The starting design was a 63-residue minibinder, modelled with two helices and their connecting loop against a bacterial antibiotic biosynthesis monooxygenase. All structures and binding effects described here were computed, and none was tested by experiment.

Target sequence: MAFVRIGQFRALPDTTEQLRAVYEAEAIPAIRAANGNISAVLLQQHQARDTFMAITVWSTAEDAERYDRSGEAAAMVDKIRFAFAGPPSLSTYQAFGIPQQA

Starting binder: KITLPSEDLRQYAEDYKGFRAGHSDPPQFSPEEDREMAEEVRESLKKRLSPESFEEFLRFISE

Predicted starting complex, target first:
């Protein structure tokens, strides 16, 4: 059963381009390399440009938990925490209808 | 440096207070990490905001 983690946060002023660049160059490749990762994406709210969602999708909750326990998740948060205006909110979901990739 | 409307500065003040209150525990941050991140926010705003906007932010966090 696919498992989804969503982190939502607001970015500090004048940090959004650097945040996006770091996330694309460093966070996404590292998350995608973790065993069981299906996808990793950073969303920027269309109108409230300082509002972001970091969404990661995993084959199982255990795969996501293993990534967290390894310390890799914390290391990745360290690379982007410069942009956090406040504590991110974290929510997790079981996902239905996630296609199996080829 | 950036001058922001009071509405935006008030929102940043509320976000900052979230760190100071330790609301990231659990799942994401220890109380020590929350304190560190609050300081990082303050320093980042000091660098990026005009003096007037930064002083207004400071006023909002002490309300």
């Amino acid at each position: 059963m696919a498992f989804v983690r969503i982190g939502q946060f607001r970015a500090l002023p004048d940090t959004t381009e650097q945040l996006r660049a770091v996330y694309e160059a460093e966070a996404i490749p590292a998350i995608r390399a973790a065993n069981g990762n299906i996808s990793a994406v950073l969303l920027q709210q269309h109108q409230a440009r300082d509002t972001f969602m970091a969404i990661t999708v995993w084959s199982t909750a255990e795969d996501a938990e293993r990534y967290d326990r390894s310390g890799e998740a914390a290391a990745m948060v360290d690379k982007i925490r410069f942009a956090f205006a406040g504590p991110p909110s974290l929510s997790t979901y079981q996902a239905f209808g996630i296609p199996q990739q080829a | 440096k950036i001058t922001l409307p009071s509405e935006d500065l008030r929102q940043y003040a509320e976000d900052y207070k979230g760190f100071r209150a330790g609301h990231s525990d659990p799942p994401q941050f220890s109380p020590e990490e929350d304190r560190e991140m609050a300081e990082e926010v303050r320093e980042s705003l000091k660098k990026r905001l005009s003096p007037e906007s930064f002083e207004e932010f400071l006023r909002f966090i002490s309300e």

On the binder's first helix, Tyr12, Asp15 and Phe19 lay against the target around Arg10, Pro13 and Ala85 to Pro87. The binder's loop placed Gln28 and Phe29 on target Pro88. Its second helix paired Glu36 and Glu40 with target Arg81 and rested Val41 and Leu45 on target Leu12.

The first mutant, Asp15→Pro, replaced a first-helix residue that formed a salt bridge with the target's Arg10 and touched its Ala85. The edit severely compromised predicted affinity. No reliable binding pose emerged, probably because proline lacks the backbone NH that a helix needs for hydrogen bonding.

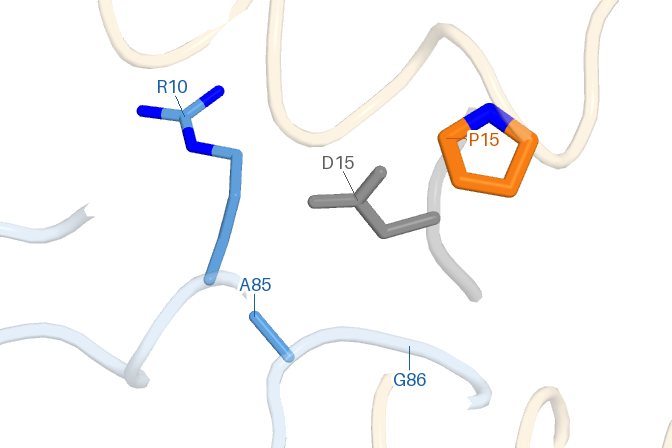
Asp15→Pro beside target Arg10, Ala85 and Gly86, with the old side chain gray, the new one orange and target residues blue. The close-ups each come from a single predicted structure, whose polar contacts are dashed; the discussion ignores those that don't recur across predictions.

Glu40→Asp shortened a second-helix acid paired with target Arg81. Predicted binding was preserved. Aspartate made no lasting contact, and the binder's loop lost some contacts with target Pro88 and Leu90, so this salt bridge appeared dispensable. The edit was not kept.

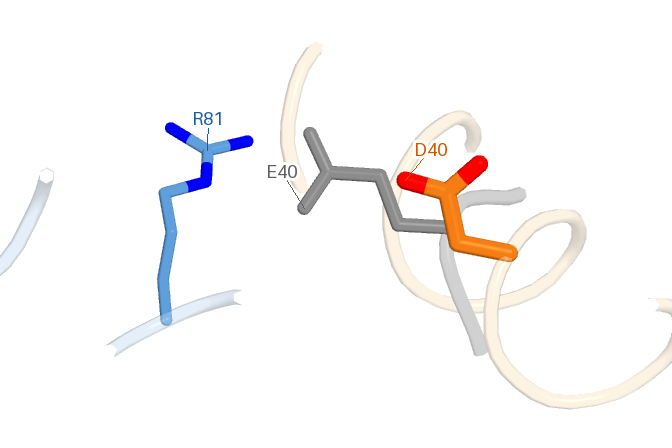
Glu40→Asp beside target Arg81.

Ser30→Thr added a methyl group to a loop residue with no persistent target contact. This mutant outperformed the starting design in modelled binding and became the parent sequence. Threonine also stayed clear of the target, so the contacts did not explain the gain.

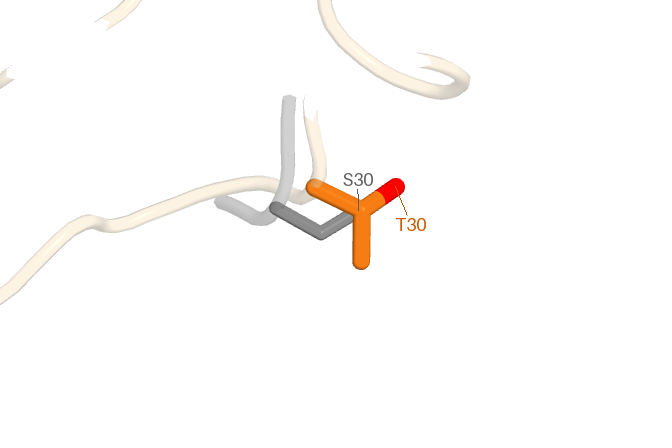
Ser30→Thr, with no target residue near enough to draw.

Gln11→Lys/Gln28→Phe changed a first-helix residue lying against target Arg10 and a loop residue that touched target Pro88 and Leu90 and hydrogen-bonded to the Pro88 backbone. The prediction flagged an affinity gain, and both edits were carried forward. Lys11 stayed against Arg10, while Phe28 gave up the hydrogen bond and settled on target Val77 and Pro88. Covering this nonpolar patch plausibly helped, although neither edit was tried alone.

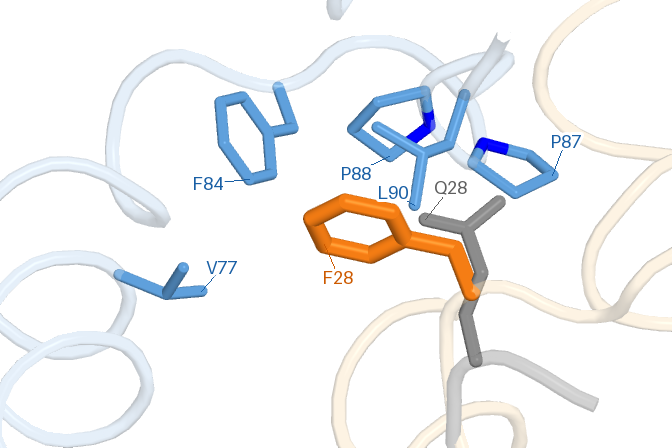
Gln28→Phe among target Val77, Phe84, Pro87, Pro88 and Leu90.

Phe19→His/Arg48→Phe altered the first-helix ring covering target Ala85 to Pro87 and a second-helix arginine hydrogen-bonded to the backbone of target Asp14. Modelling suggested a large loss of affinity. The binder could no longer be placed reliably. Either a more polar ring on a nonpolar surface or the removal of the arginine could have been responsible.

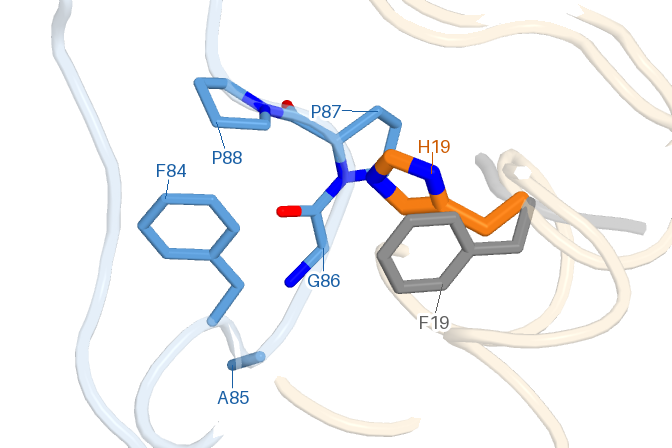
Phe19→His, laid onto the earlier design's pose, with target Phe84 to Pro88.

Asp15→Ile put a hydrophobic side chain in place of the acid paired with target Arg10. It sharply reduced predicted affinity. Isoleucine touched target Arg10 and Ala85 without the salt bridge, and binder Lys11, Glu36 and Val41 each lost a contact. A branched, nonpolar residue here may have shifted how the whole binder sat.

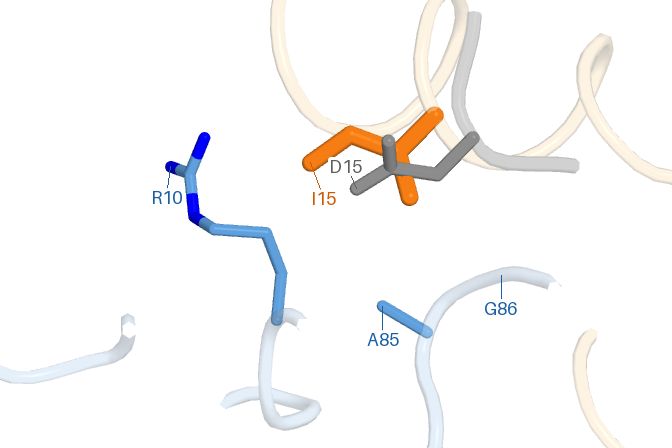
Asp15→Ile beside target Arg10, Ala85 and Gly86.

Val41→Ala/Arg48→Lys changed the second helix, where valine touched target Leu12 and Ala85 and arginine bonded to the backbone of target Asp14. Computed binding was diminished. Ala41 reached only Leu12, while Lys48 bonded to the backbone of target Pro13 and lay against Pro13 and Asp14. Thinner hydrophobic packing was a possible cause, but the two effects could not be separated.

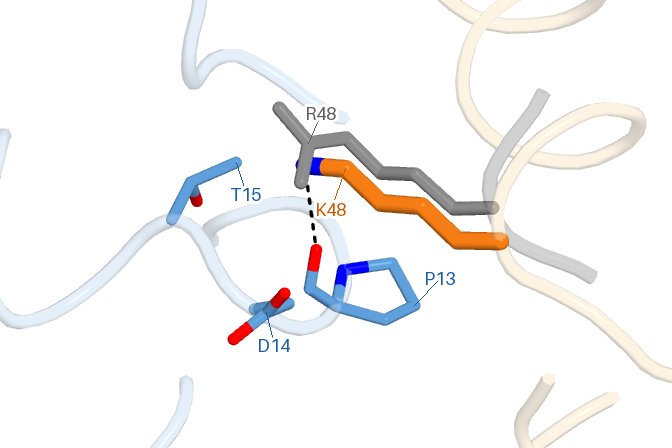
Arg48→Lys beside target Pro13, Asp14 and Thr15.

Tyr16→Leu/Met37→Val replaced a first-helix tyrosine that grazed target Ala85 and a second-helix methionine resting on target Arg81 and Phe84. This binder fell far below the parent sequence in predicted binding. Leu16 still grazed Ala85, but Val37 missed Phe84, and binder Tyr12 and Val41 each lost a contact. Valine's shorter reach may have mattered, as may altered packing within the binder.

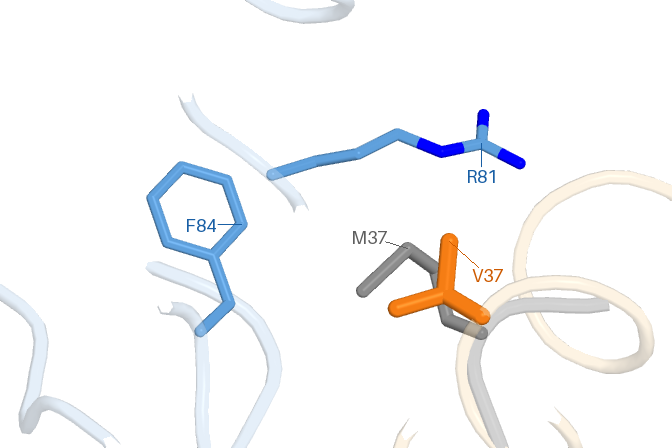
Met37→Val beside target Arg81 and Phe84.

Pro27→Ala removed a loop proline that had no regular contact with the target. Modelling pointed to an affinity gain, and the mutant became the parent sequence. Alanine only brushed target Arg5 and Leu90, but binder Phe19 now also reached target Phe84 and Pro88, and binder His23 met target Pro87. Binder Lys11 and Tyr12 lost contacts with target Arg10 and Ala11. A less constrained loop probably let the binder settle differently.

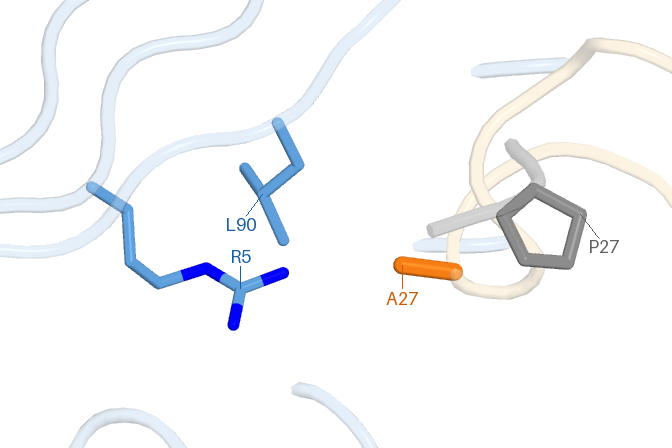
Pro27→Ala near target Arg5 and Leu90, with the old binder laid onto the new pose.

Phe19→Ile took away the ring that now spanned target Phe84 to Pro88. In the model, the binder lost affinity. Isoleucine covered only Gly86 and Pro87 of that stretch, suggesting that hydrophobicity could not substitute for a broad, flat ring.

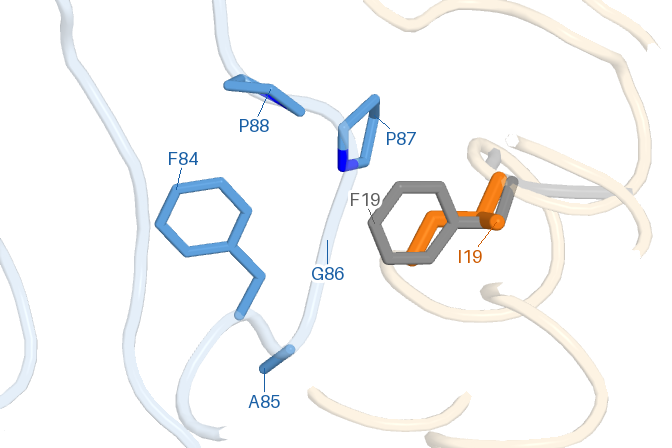
Phe19→Ile against target Phe84 to Pro88.

Phe29→Trp/Glu40→Asp enlarged a loop ring seated among target Val77, Arg81, Phe84 and Pro88, and shortened an acid paired with Arg81. The pair badly compromised predicted affinity. Neither new residue held Arg81, and binder Glu36 lost its salt bridge to it too. Because Glu40→Asp alone had been neutral in an earlier parent sequence, tryptophan's bulk was the likelier cause.

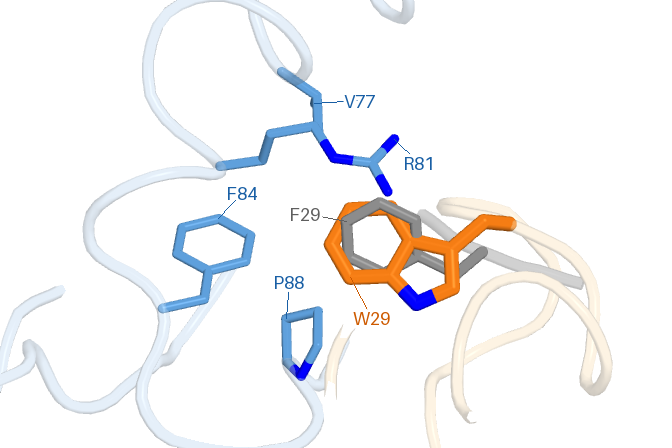
Phe29→Trp among target Val77, Arg81, Phe84 and Pro88.

Asp15→Asn/His23→Asn neutralized the partner of target Arg10 and replaced a loop residue touching target Pro87. Expected binding was about the same, and the parent sequence stayed. Asn15 lost the salt bridge but remained on target Ala85 and Gly86, while Asn23 still touched Pro87. At binder position 15, size and polarity apparently mattered more than charge, though regained hydrogen bonds from binder Tyr12 and Arg48 may have compensated.

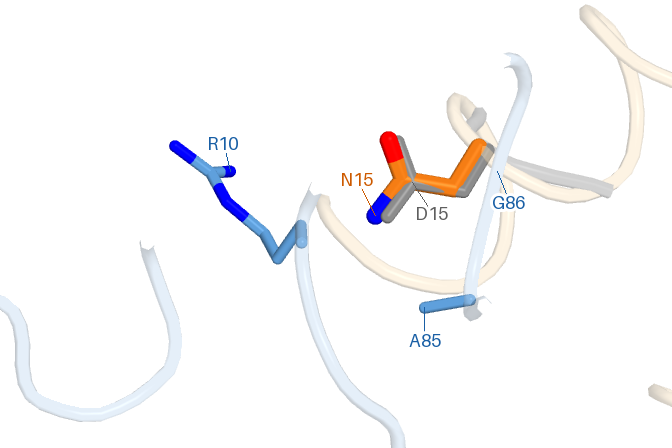
Asp15→Asn beside target Arg10, Ala85 and Gly86.

Tyr16→Glu/Phe19→Met replaced two first-helix rings, one skimming target Ala85 and the other covering target Phe84 to Pro88. The mutant greatly underperformed the parent sequence in modelled binding. Glu16 stayed marginal, and Met19, like isoleucine, reached only target Gly86 and Pro87. The reduced coverage probably hurt, and the new charge may have added to the loss.

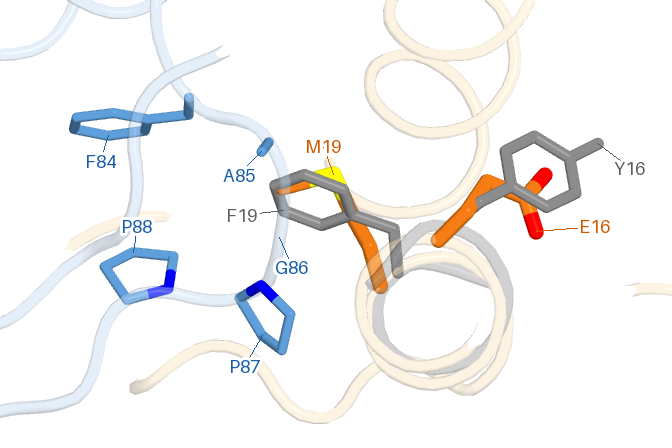
Tyr16→Glu/Phe19→Met with target Phe84 to Pro88.

Lys11→Ile/Phe29→Val changed a lysine that now only brushed target Arg10, along with the loop ring among target Val77, Arg81, Phe84 and Pro88. The prediction flagged a large affinity loss. Val29 kept only Phe84 and Pro88, although Ile11 lay against Arg10 and binder Glu33 gained a salt bridge to Arg81. An underfilled site around Val29 was a plausible cause, but the edit was not isolated.

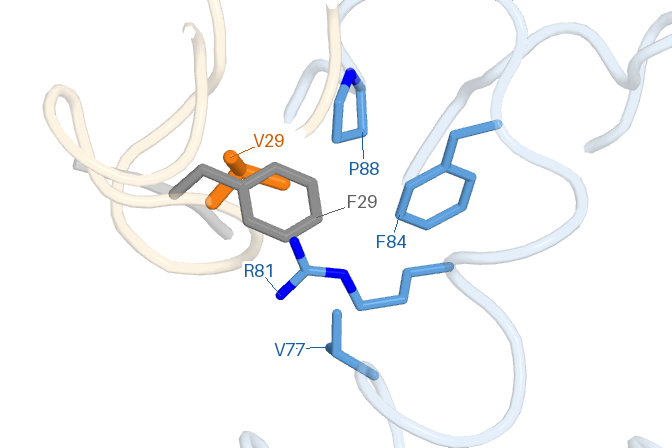
Phe29→Val among target Val77, Arg81, Phe84 and Pro88.

Asp8→Glu lengthened a first-helix acid with no stable target contact. Modelling suggested that the binder retained its affinity, and the edit was not adopted. Glu8 approached the like-charged target Asp50, while binder Lys11, Tyr12 and Arg48 regained contacts. These effects may have cancelled.

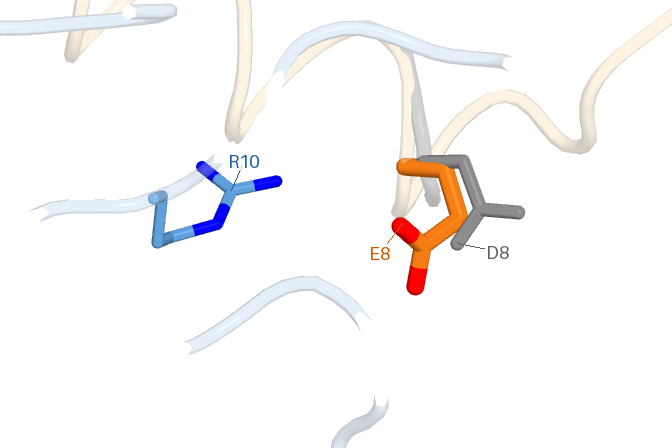
Asp8→Glu near target Arg10.

Phe28→Tyr added a hydroxyl to the loop ring lying on target Gly7, Val77, Pro88 and Leu90. The edit left predicted affinity about the same and was not kept. Tyrosine exchanged Leu90 for target Phe84 and held the rest, suggesting that either ring suited the patch.

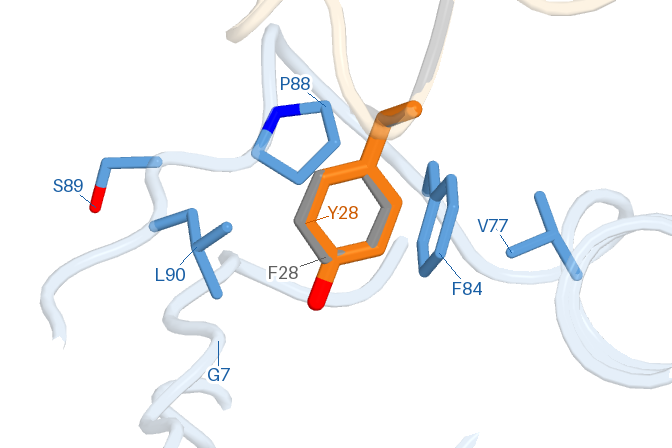
Phe28→Tyr among target Gly7, Val77, Phe84, Pro88, Ser89 and Leu90.

Leu4→Met/Asp15→Val changed a residue near the binder's N-terminus that grazed target Pro13, and the acid contacting target Arg10, Ala85 and Gly86. This binder was predicted to bind far worse than the parent sequence. It had no dependable pose in which to read contacts. Valine, branched like isoleucine and poorly suited to helices, was the likelier cause, though Met4 could not be excluded.

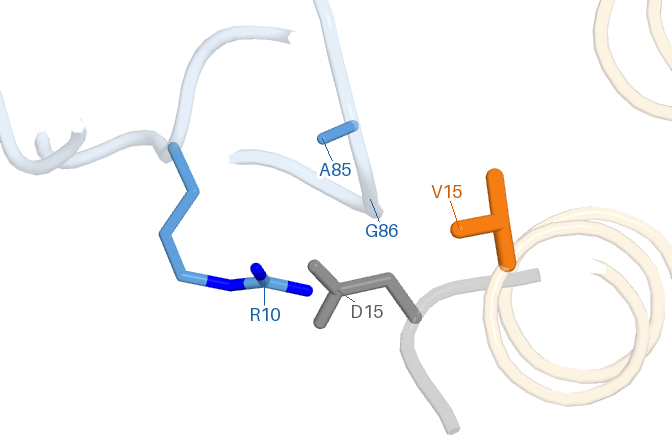
Asp15→Val beside target Arg10, Ala85 and Gly86.

Phe28→Lys put a positive charge in place of the ring on target Gly7, Val77, Pro88 and Leu90. Modelling indicated a large affinity loss. Lysine kept only Leu90 of these and formed a salt bridge with target Asp68, but sat close to target Arg5. Lost nonpolar packing and charge repulsion probably outweighed the new pairing.

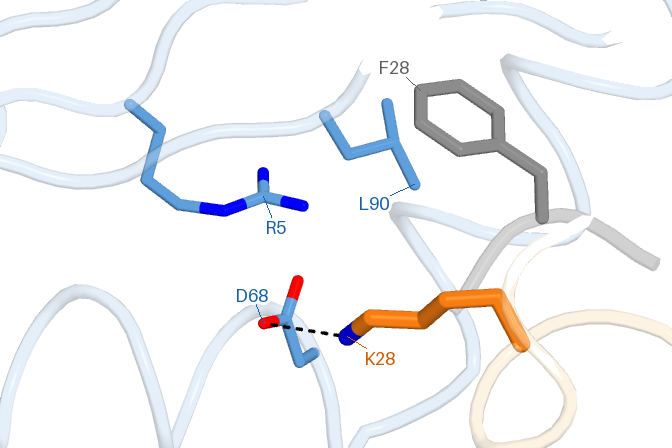
Phe28→Lys near target Arg5, Asp68 and Leu90, with the old binder laid onto the new pose.

The best design carried Gln11→Lys/Pro27→Ala/Gln28→Phe/Ser30→Thr. It was predicted to bind far better than the starting design, with a confidently modelled interface.

Final binder: KITLPSEDLRKYAEDYKGFRAGHSDPAFFTPEEDREMAEEVRESLKKRLSPESFEEFLRFISE

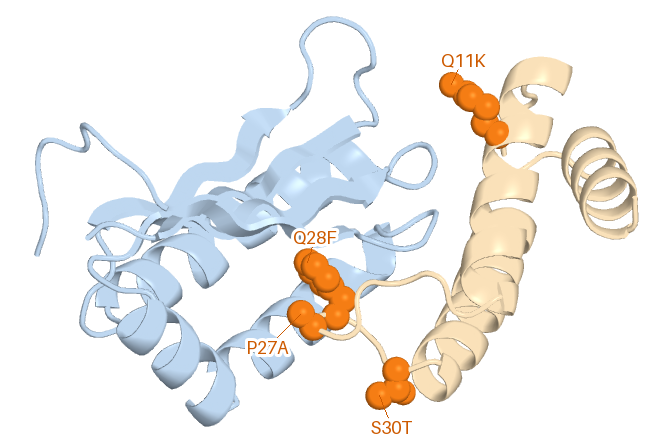
The final complex, with the target pale blue, the binder pale orange and side chains that differ from the start as orange spheres.

Overall, the predictions favored aromatic cover of the target's Phe84 to Pro88 loop and nearby Val77. That meant phenylalanine at binder positions 19 and 29, and phenylalanine or tyrosine at 28. Position 15 suited a small polar residue, aspartate or asparagine, beside target Arg10. In the binder's loop, Ala27 and Thr30 were favored despite little or no direct contact, whereas the salt bridge from binder Glu40 to target Arg81 appeared optional.

The predictions disfavored proline or branched hydrophobic residues at binder position 15, isoleucine at 19 and lysine at 28. On the weaker evidence of paired edits, they also argued against histidine or methionine at 19, a larger or smaller residue at 29, replacing Tyr16, or shortening Met37 and Val41, the second-helix side chains resting on target Arg81 and Ala85.